# Substitutions in a minibinder against a GIY-YIG domain-containing protein

The target was a bacterial GIY-YIG domain-containing protein.

Target sequence: MRTPVDYMYVYILASDIGVLYIGVTNNLYDRVVQHRMKLNRGFTTEKQCTKLVYFEIHDTPGEAIEREKQIKGWRREKKKRLIGSLNPPWIDLTLFLPRSDEDLDV

Starting binder sequence: QSSLNEKLQELLKELIRIAQGGKSRKEKEKLLKQMEELYDKSVDNEAIQEMLKIYIKVVKKAIKQ

Predicted complex (target, then binder):
Amino acid sequence: MRTPVDYMYVYILASDIGVLYIGVTNNLYDRVVQHRMKLNRGFTTEKQCTKLVYFEIHDTPGEAIEREKQIKGWRREKKKRLIGSLNPPWIDLTLFLPRSDEDLDV
Amino acid sequence: QSSLNEKLQELLKELIRIAQGGKSRKEKEKLLKQMEELYDKSVDNEAIQEMLKIYIKVVKKAIKQ
């Protein structure tokens, strides 16, 4: 089923101090790596760990974009309840993501 | 509205409990069977099948420990 359906991930990243970032992407593993690599660029958020605490899969970009917009509009406590409904210990979910071991070139 | 994504989320909740050490060997074996069944039913959804491959690998490793 690799025809032009572009499934998308809606995800939440957390910092060490609990700042939440909501995003959407077609390649979640690579996007998490990109967020982590930005720590080396001397921007205002240098050295901050970025932990994947929540994600969803949607079959269409429209559904994913709508969901991302919905979640962004929630108060922090509601975002935390969504995270806690899936991931109460707030562990890093990156280990549960598909990735290509052969494409792990830096 | 039934969704394979909803089923995948339920399985992910169970994986997180395994990471916390909260499941017996029998519970892990039951979960593995559920994941394999869903994998076979998900042939039309590559994203879910790829996720299930990872989930199955994690559960199999946890059973061996």

All structures and all changes in binding described here came from computation, not from experiment.

## Step 1: Q9Y

Binder Q9, in helix 1, hydrogen-bonded to the backbone of target F55. With tyrosine there, the design came out far behind in the prediction, and the starting sequence remained the baseline. The variant could not be placed reliably on the target. The bulky ring probably could not reproduce the glutamine amide's bond to the target strand.

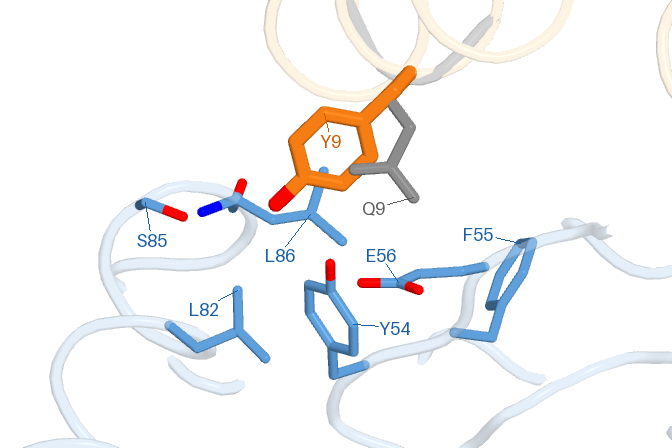
Q9Y laid onto the earlier pose near target Y54, F55 and L86, with the old side chain gray, the new one orange and target residues blue. In every panel, a dashed line is a polar contact in that particular model; some don't hold up in repeat predictions, and the text doesn't count them.

## Step 2: L8H

Binder L8, in helix 1, only grazed target I57. The histidine variant outperformed the baseline in silico and was carried forward. H8 lay against target F55 and I57, while binder N5 reached target E56 and binder Q9 gained a hydrogen bond to target Y54. Fuller engagement of this strand was the likely benefit.

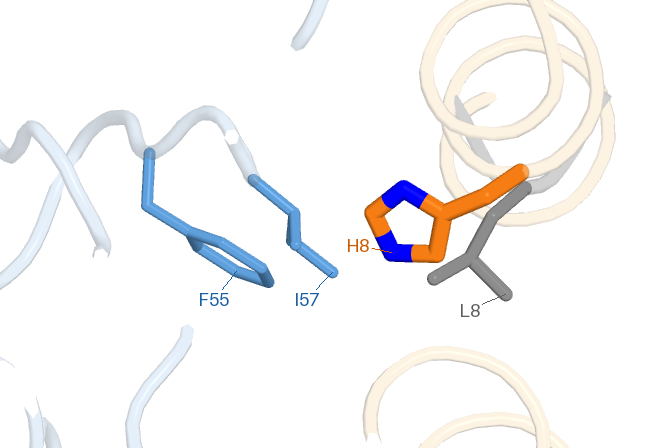
L8H beside target F55 and I57.

## Step 3: H8F

Phenylalanine replaced binder H8, which rested on target F55 and I57. This design underperformed by a wide margin in silico, and histidine stayed. F8 touched the same residues, so the contacts did not explain the loss. Histidine's smaller size or its polarity may have mattered.

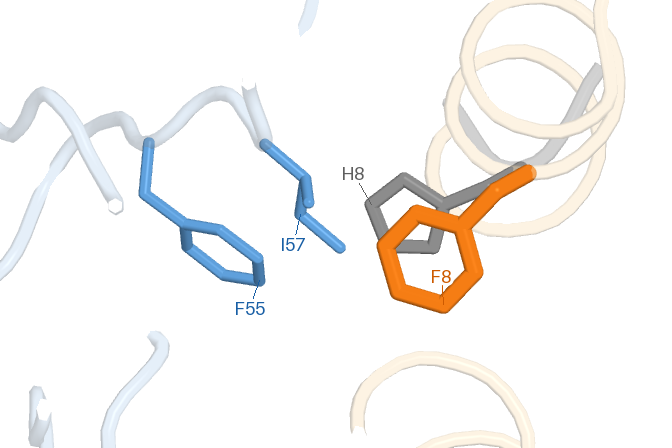
H8F beside target F55 and I57.

## Step 4: A47L

In helix 3, binder A47 sat against target Y7. Leucine came out behind in the prediction and was dropped. L47 touched target Y7 and I57, but binder N5 lost its packing against I57, and binder M51 traded target Y9 and L97 for I57. The larger side chain appeared to disturb its neighbors.

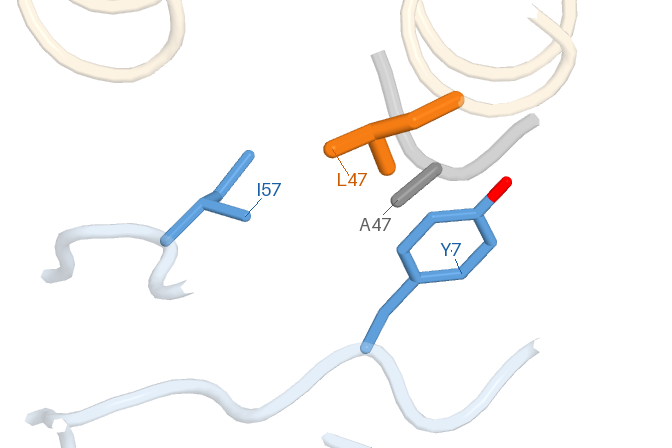
A47L with target Y7 and I57.

## Step 5: Q1M and N45H

Two binder loop residues changed together: Q1, which had no persistent target contact, and N45, which brushed target D59. The pair came out ahead in the prediction, and both entered the baseline.

M1 touched target E56, while H45 met target Y7 and hydrogen-bonded to target D59. New hydrogen bonds also joined binder N5 to target D59 and the backbone of binder D44 to target Y7. The contacts that N5 and Q9 had gained in step 2 were lost. Added polar bonds to the target loops may have helped, but neither substitution could be credited alone.

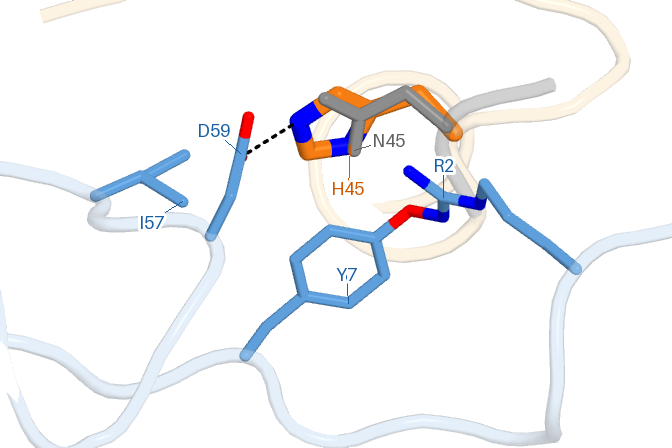
N45H with target R2, Y7, I57 and D59.

## Step 6: L15I

Binder L15, in helix 1, leaned on target F96. Its isoleucine replacement underperformed in silico and was not kept. I15 still touched F96, binder M51 exchanged target L97 for I57, and binder I54 picked up L97. Branching near the backbone may have fitted less well here, although the contacts gave no clear cause.

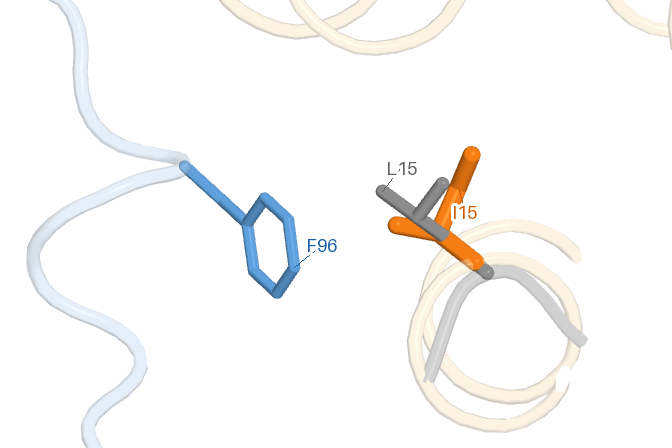
L15I next to target F96.

## Step 7: M51H

Binder M51, in helix 3, lay among target Y9, F55, L97 and P98. Histidine put the design ahead in the prediction, making it the new baseline. H51 kept all these neighbors and added a hydrogen bond to target Y9. Binder A47 gained contact with target I57, while binder N5 lost its packing there and binder D44 lost its bond to target Y7. A ring able both to fill the site and to pair with the tyrosine hydroxyl plausibly outweighed those losses.

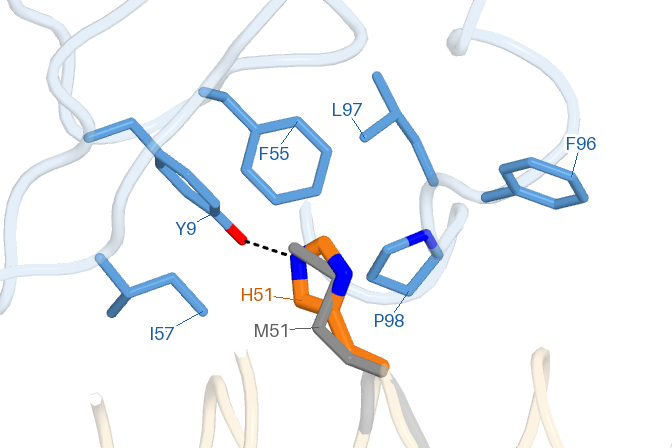
M51H among target Y9, F55, L97 and P98.

## Step 8: V58I

Binder V58, in helix 3, made only glancing contact with target F96. With isoleucine, the prediction was essentially unchanged, and valine was retained. Binder I58 met F96 more fully and binder N5 regained target I57, but binder I54 lost target P98. These changes may have canceled out.

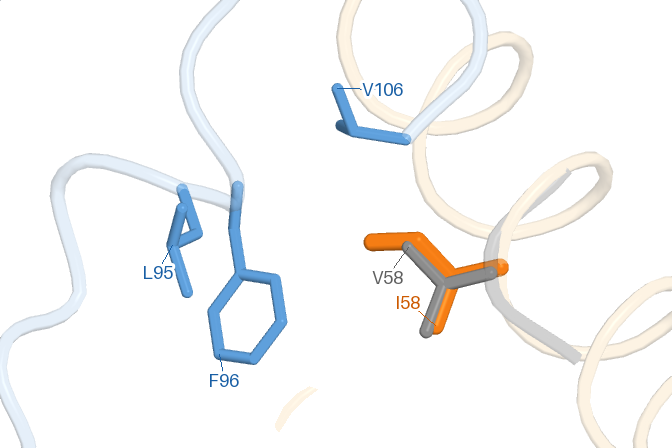
V58I with target L95, F96 and V106.

## Step 9: Q20A

Alanine replaced binder Q20, a helix 1 residue resting on target P89. The variant ran about level with the baseline in silico and was not adopted. A20 hardly reached P89, which suggested that this contact contributed little.

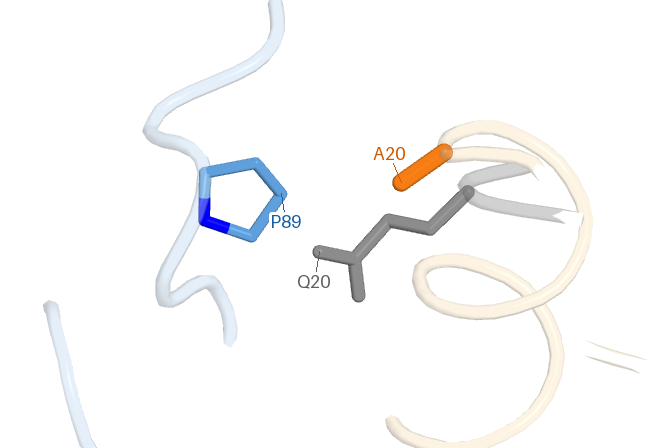
Q20A next to target P89.

## Step 10: L15F

Binder L15, in contact with target F96, was changed to phenylalanine. Neither design came out clearly ahead in the prediction, so leucine remained. F15 kept the F96 contact, and binder N5 regained target I57. In helix 3, however, binder H51, I54 and Y55 lost target L97, P98 and F96, respectively. Any benefit from pairing the aromatic rings may have been offset there.

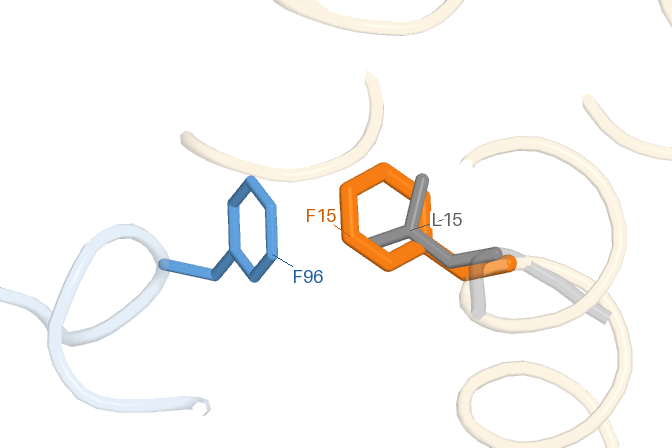
L15F next to target F96.

## Step 11: S2R and L12I

Binder S2, in the N-terminal loop, lightly touched target D59, and binder L12, in helix 1, sat against target F55 and L86. The double substitution fell far behind in the prediction and was discarded.

R2 found no stable partner, I12 touched target F55, L86 and F96, and the binder shifted on the target. Despite some new packing along helix 1, the hydrogen bonds from binder N5 to target D59 and from binder K13 to the target S85 backbone disappeared. Binder I16 also lost target L86. A β-branched residue at position 12 might have repositioned the helix, but this step did not separate the two substitutions.

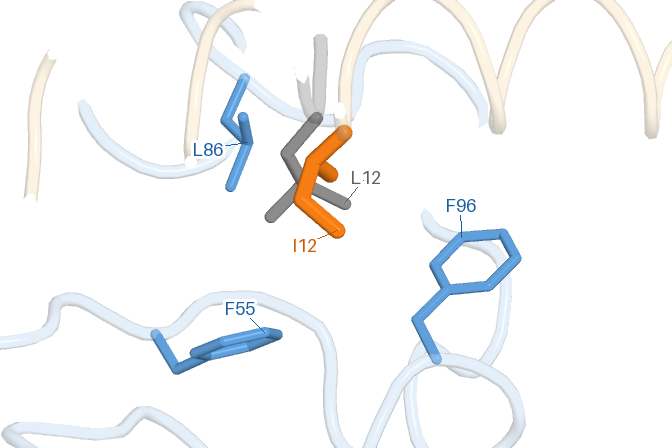
L12I with target F55, L86 and F96.

## Step 12: S2K

Binder S2, with its faint contact to target D59, was next changed to lysine alone. The result was a near tie in silico, and serine stayed. K2 made no lasting target contact, and binder I54 lost target P98. Tolerance of a positive charge here pointed to L12I as the likelier problem in step 11, although arginine was never tested alone.

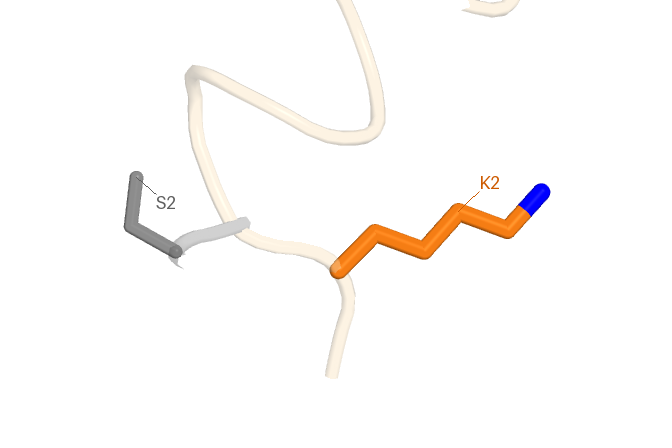
S2K with the old binder laid onto the new pose and no target residue near enough to draw.

## Step 13: L15I and I16M

In helix 1, binder L15 touched target F96, while binder I16 nestled among target L86, N87, P89, I91 and L93. The combined variant underperformed in silico and was set aside.

I15 still met F96. M16 kept target N87, I91 and L93 and reached F96, but gave up L86 and P89. Among other shifts, binder K13 lost its bond to the target S85 backbone. Because L15I had already underperformed alone, the effect of methionine remained uncertain.

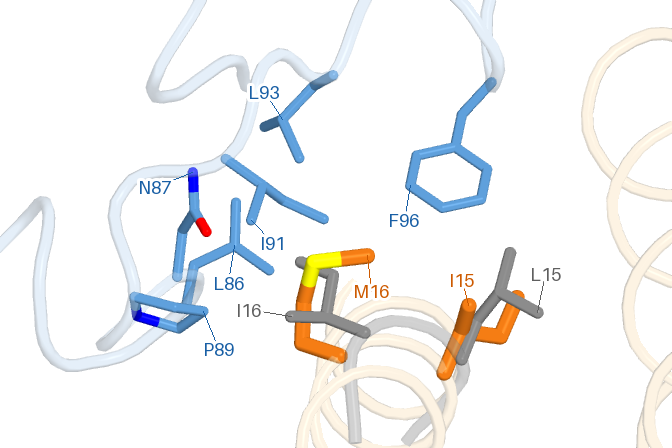
I16M and L15I with target L86, N87, P89, I91, L93 and F96.

## Step 14: H8W and H51L

Binder H8 covered target F55 and I57, and binder H51 hydrogen-bonded to target Y9 while touching F55, L97 and P98. Replacing both left the design far behind in the prediction, so the histidines were kept.

W8 retained the same partners. L51 touched target F55, I57, L97 and P98 but no longer Y9, and binder N5 lost its bond to target D59. Leucine's lack of a polar group, tryptophan's bulk, or both could have been responsible.

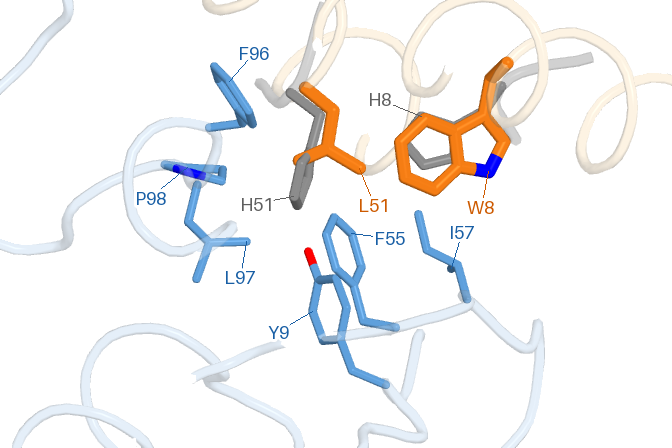
H51L and H8W with target Y9, F55, I57, L97 and P98.

## Step 15: E50M

Binder E50, in helix 3, lay against target P98. Methionine made no appreciable difference in silico and was not carried forward. M50 touched the same proline, suggesting that this contact did not depend on charge.

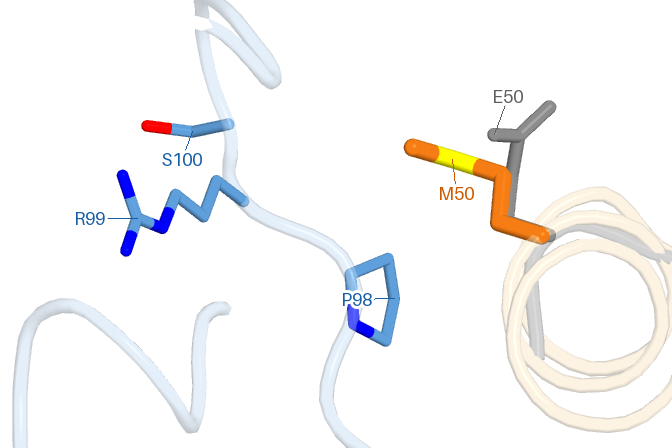
E50M with target P98, R99 and S100.

## Step 16: Y55W

Binder Y55, in helix 3, bordered target F96. The tryptophan variant underperformed heavily in silico, and the baseline stood. W55 kept that contact and added a hydrogen bond to the F96 backbone, but binder A47 lost target I57 and binder H51 lost target L97. Accommodating the larger ring may have loosened the rest of helix 3.

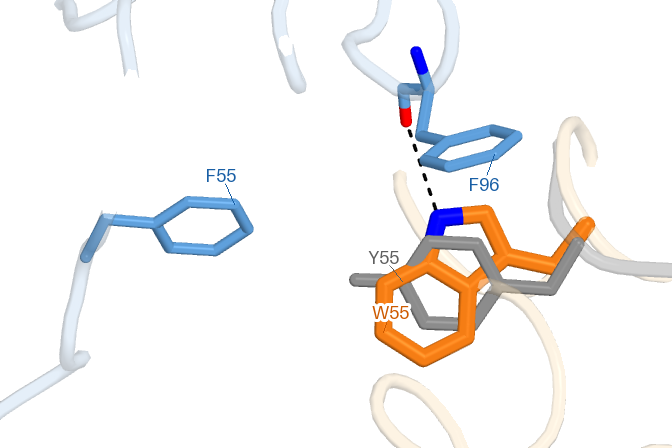
Y55W with target F55 and F96.

## The design with Q1M, L8H, N45H and M51H

The best design carried these four substitutions. It came out far ahead of the starting binder in the prediction, and its interface was modelled with confidence.

Final binder sequence: MSSLNEKHQELLKELIRIAQGGKSRKEKEKLLKQMEELYDKSVDHEAIQEHLKIYIKVVKKAIKQ

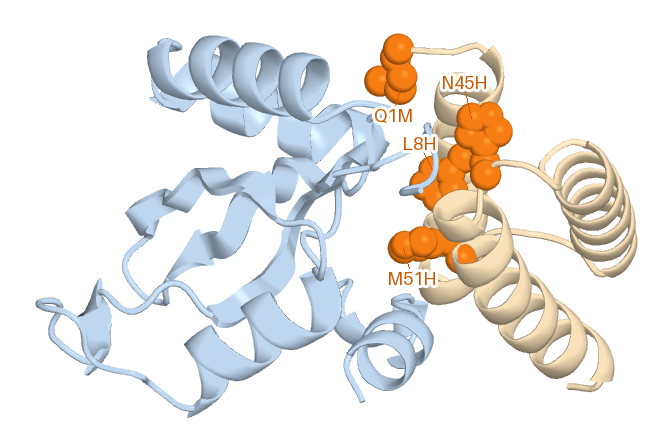
The final complex, with the target pale blue, the binder pale orange and the side chains that differ from the start as orange spheres.

## What the predictions favored

Along the target's F55–I57 strand, the predictions favored polar side chains that could also pack. Binder N5 and Q9 bonded to the backbone of target I57 and F55, respectively, and N5 also reached target D59. Histidine did better than leucine or phenylalanine at binder position 8. It also did better than methionine at position 51, where it bonded to target Y9. Binder M1 and H45 were favored as a pair, although neither appeared among the final model's main contacts.

The remaining interface was largely hydrophobic. Binder L12 bridged target F55 and L86, and binder I16 covered the patch from target L86 to L93, beside the bond from binder K13 to the target S85 backbone. Binder L15, I54 and Y55 surrounded target F96. Binder positions 2, 20, 50 and 58 each tolerated a substitution without gain, as did position 15 with phenylalanine.

The predictions disfavored tyrosine at binder position 9, isoleucine at 15, leucine at 47 and tryptophan at 55, and less certainly isoleucine at 12. Extra bulk or an extra hydrogen bond was not enough in itself. The models favored moderately sized side chains that met the target's polar groups while leaving the surrounding packing largely intact.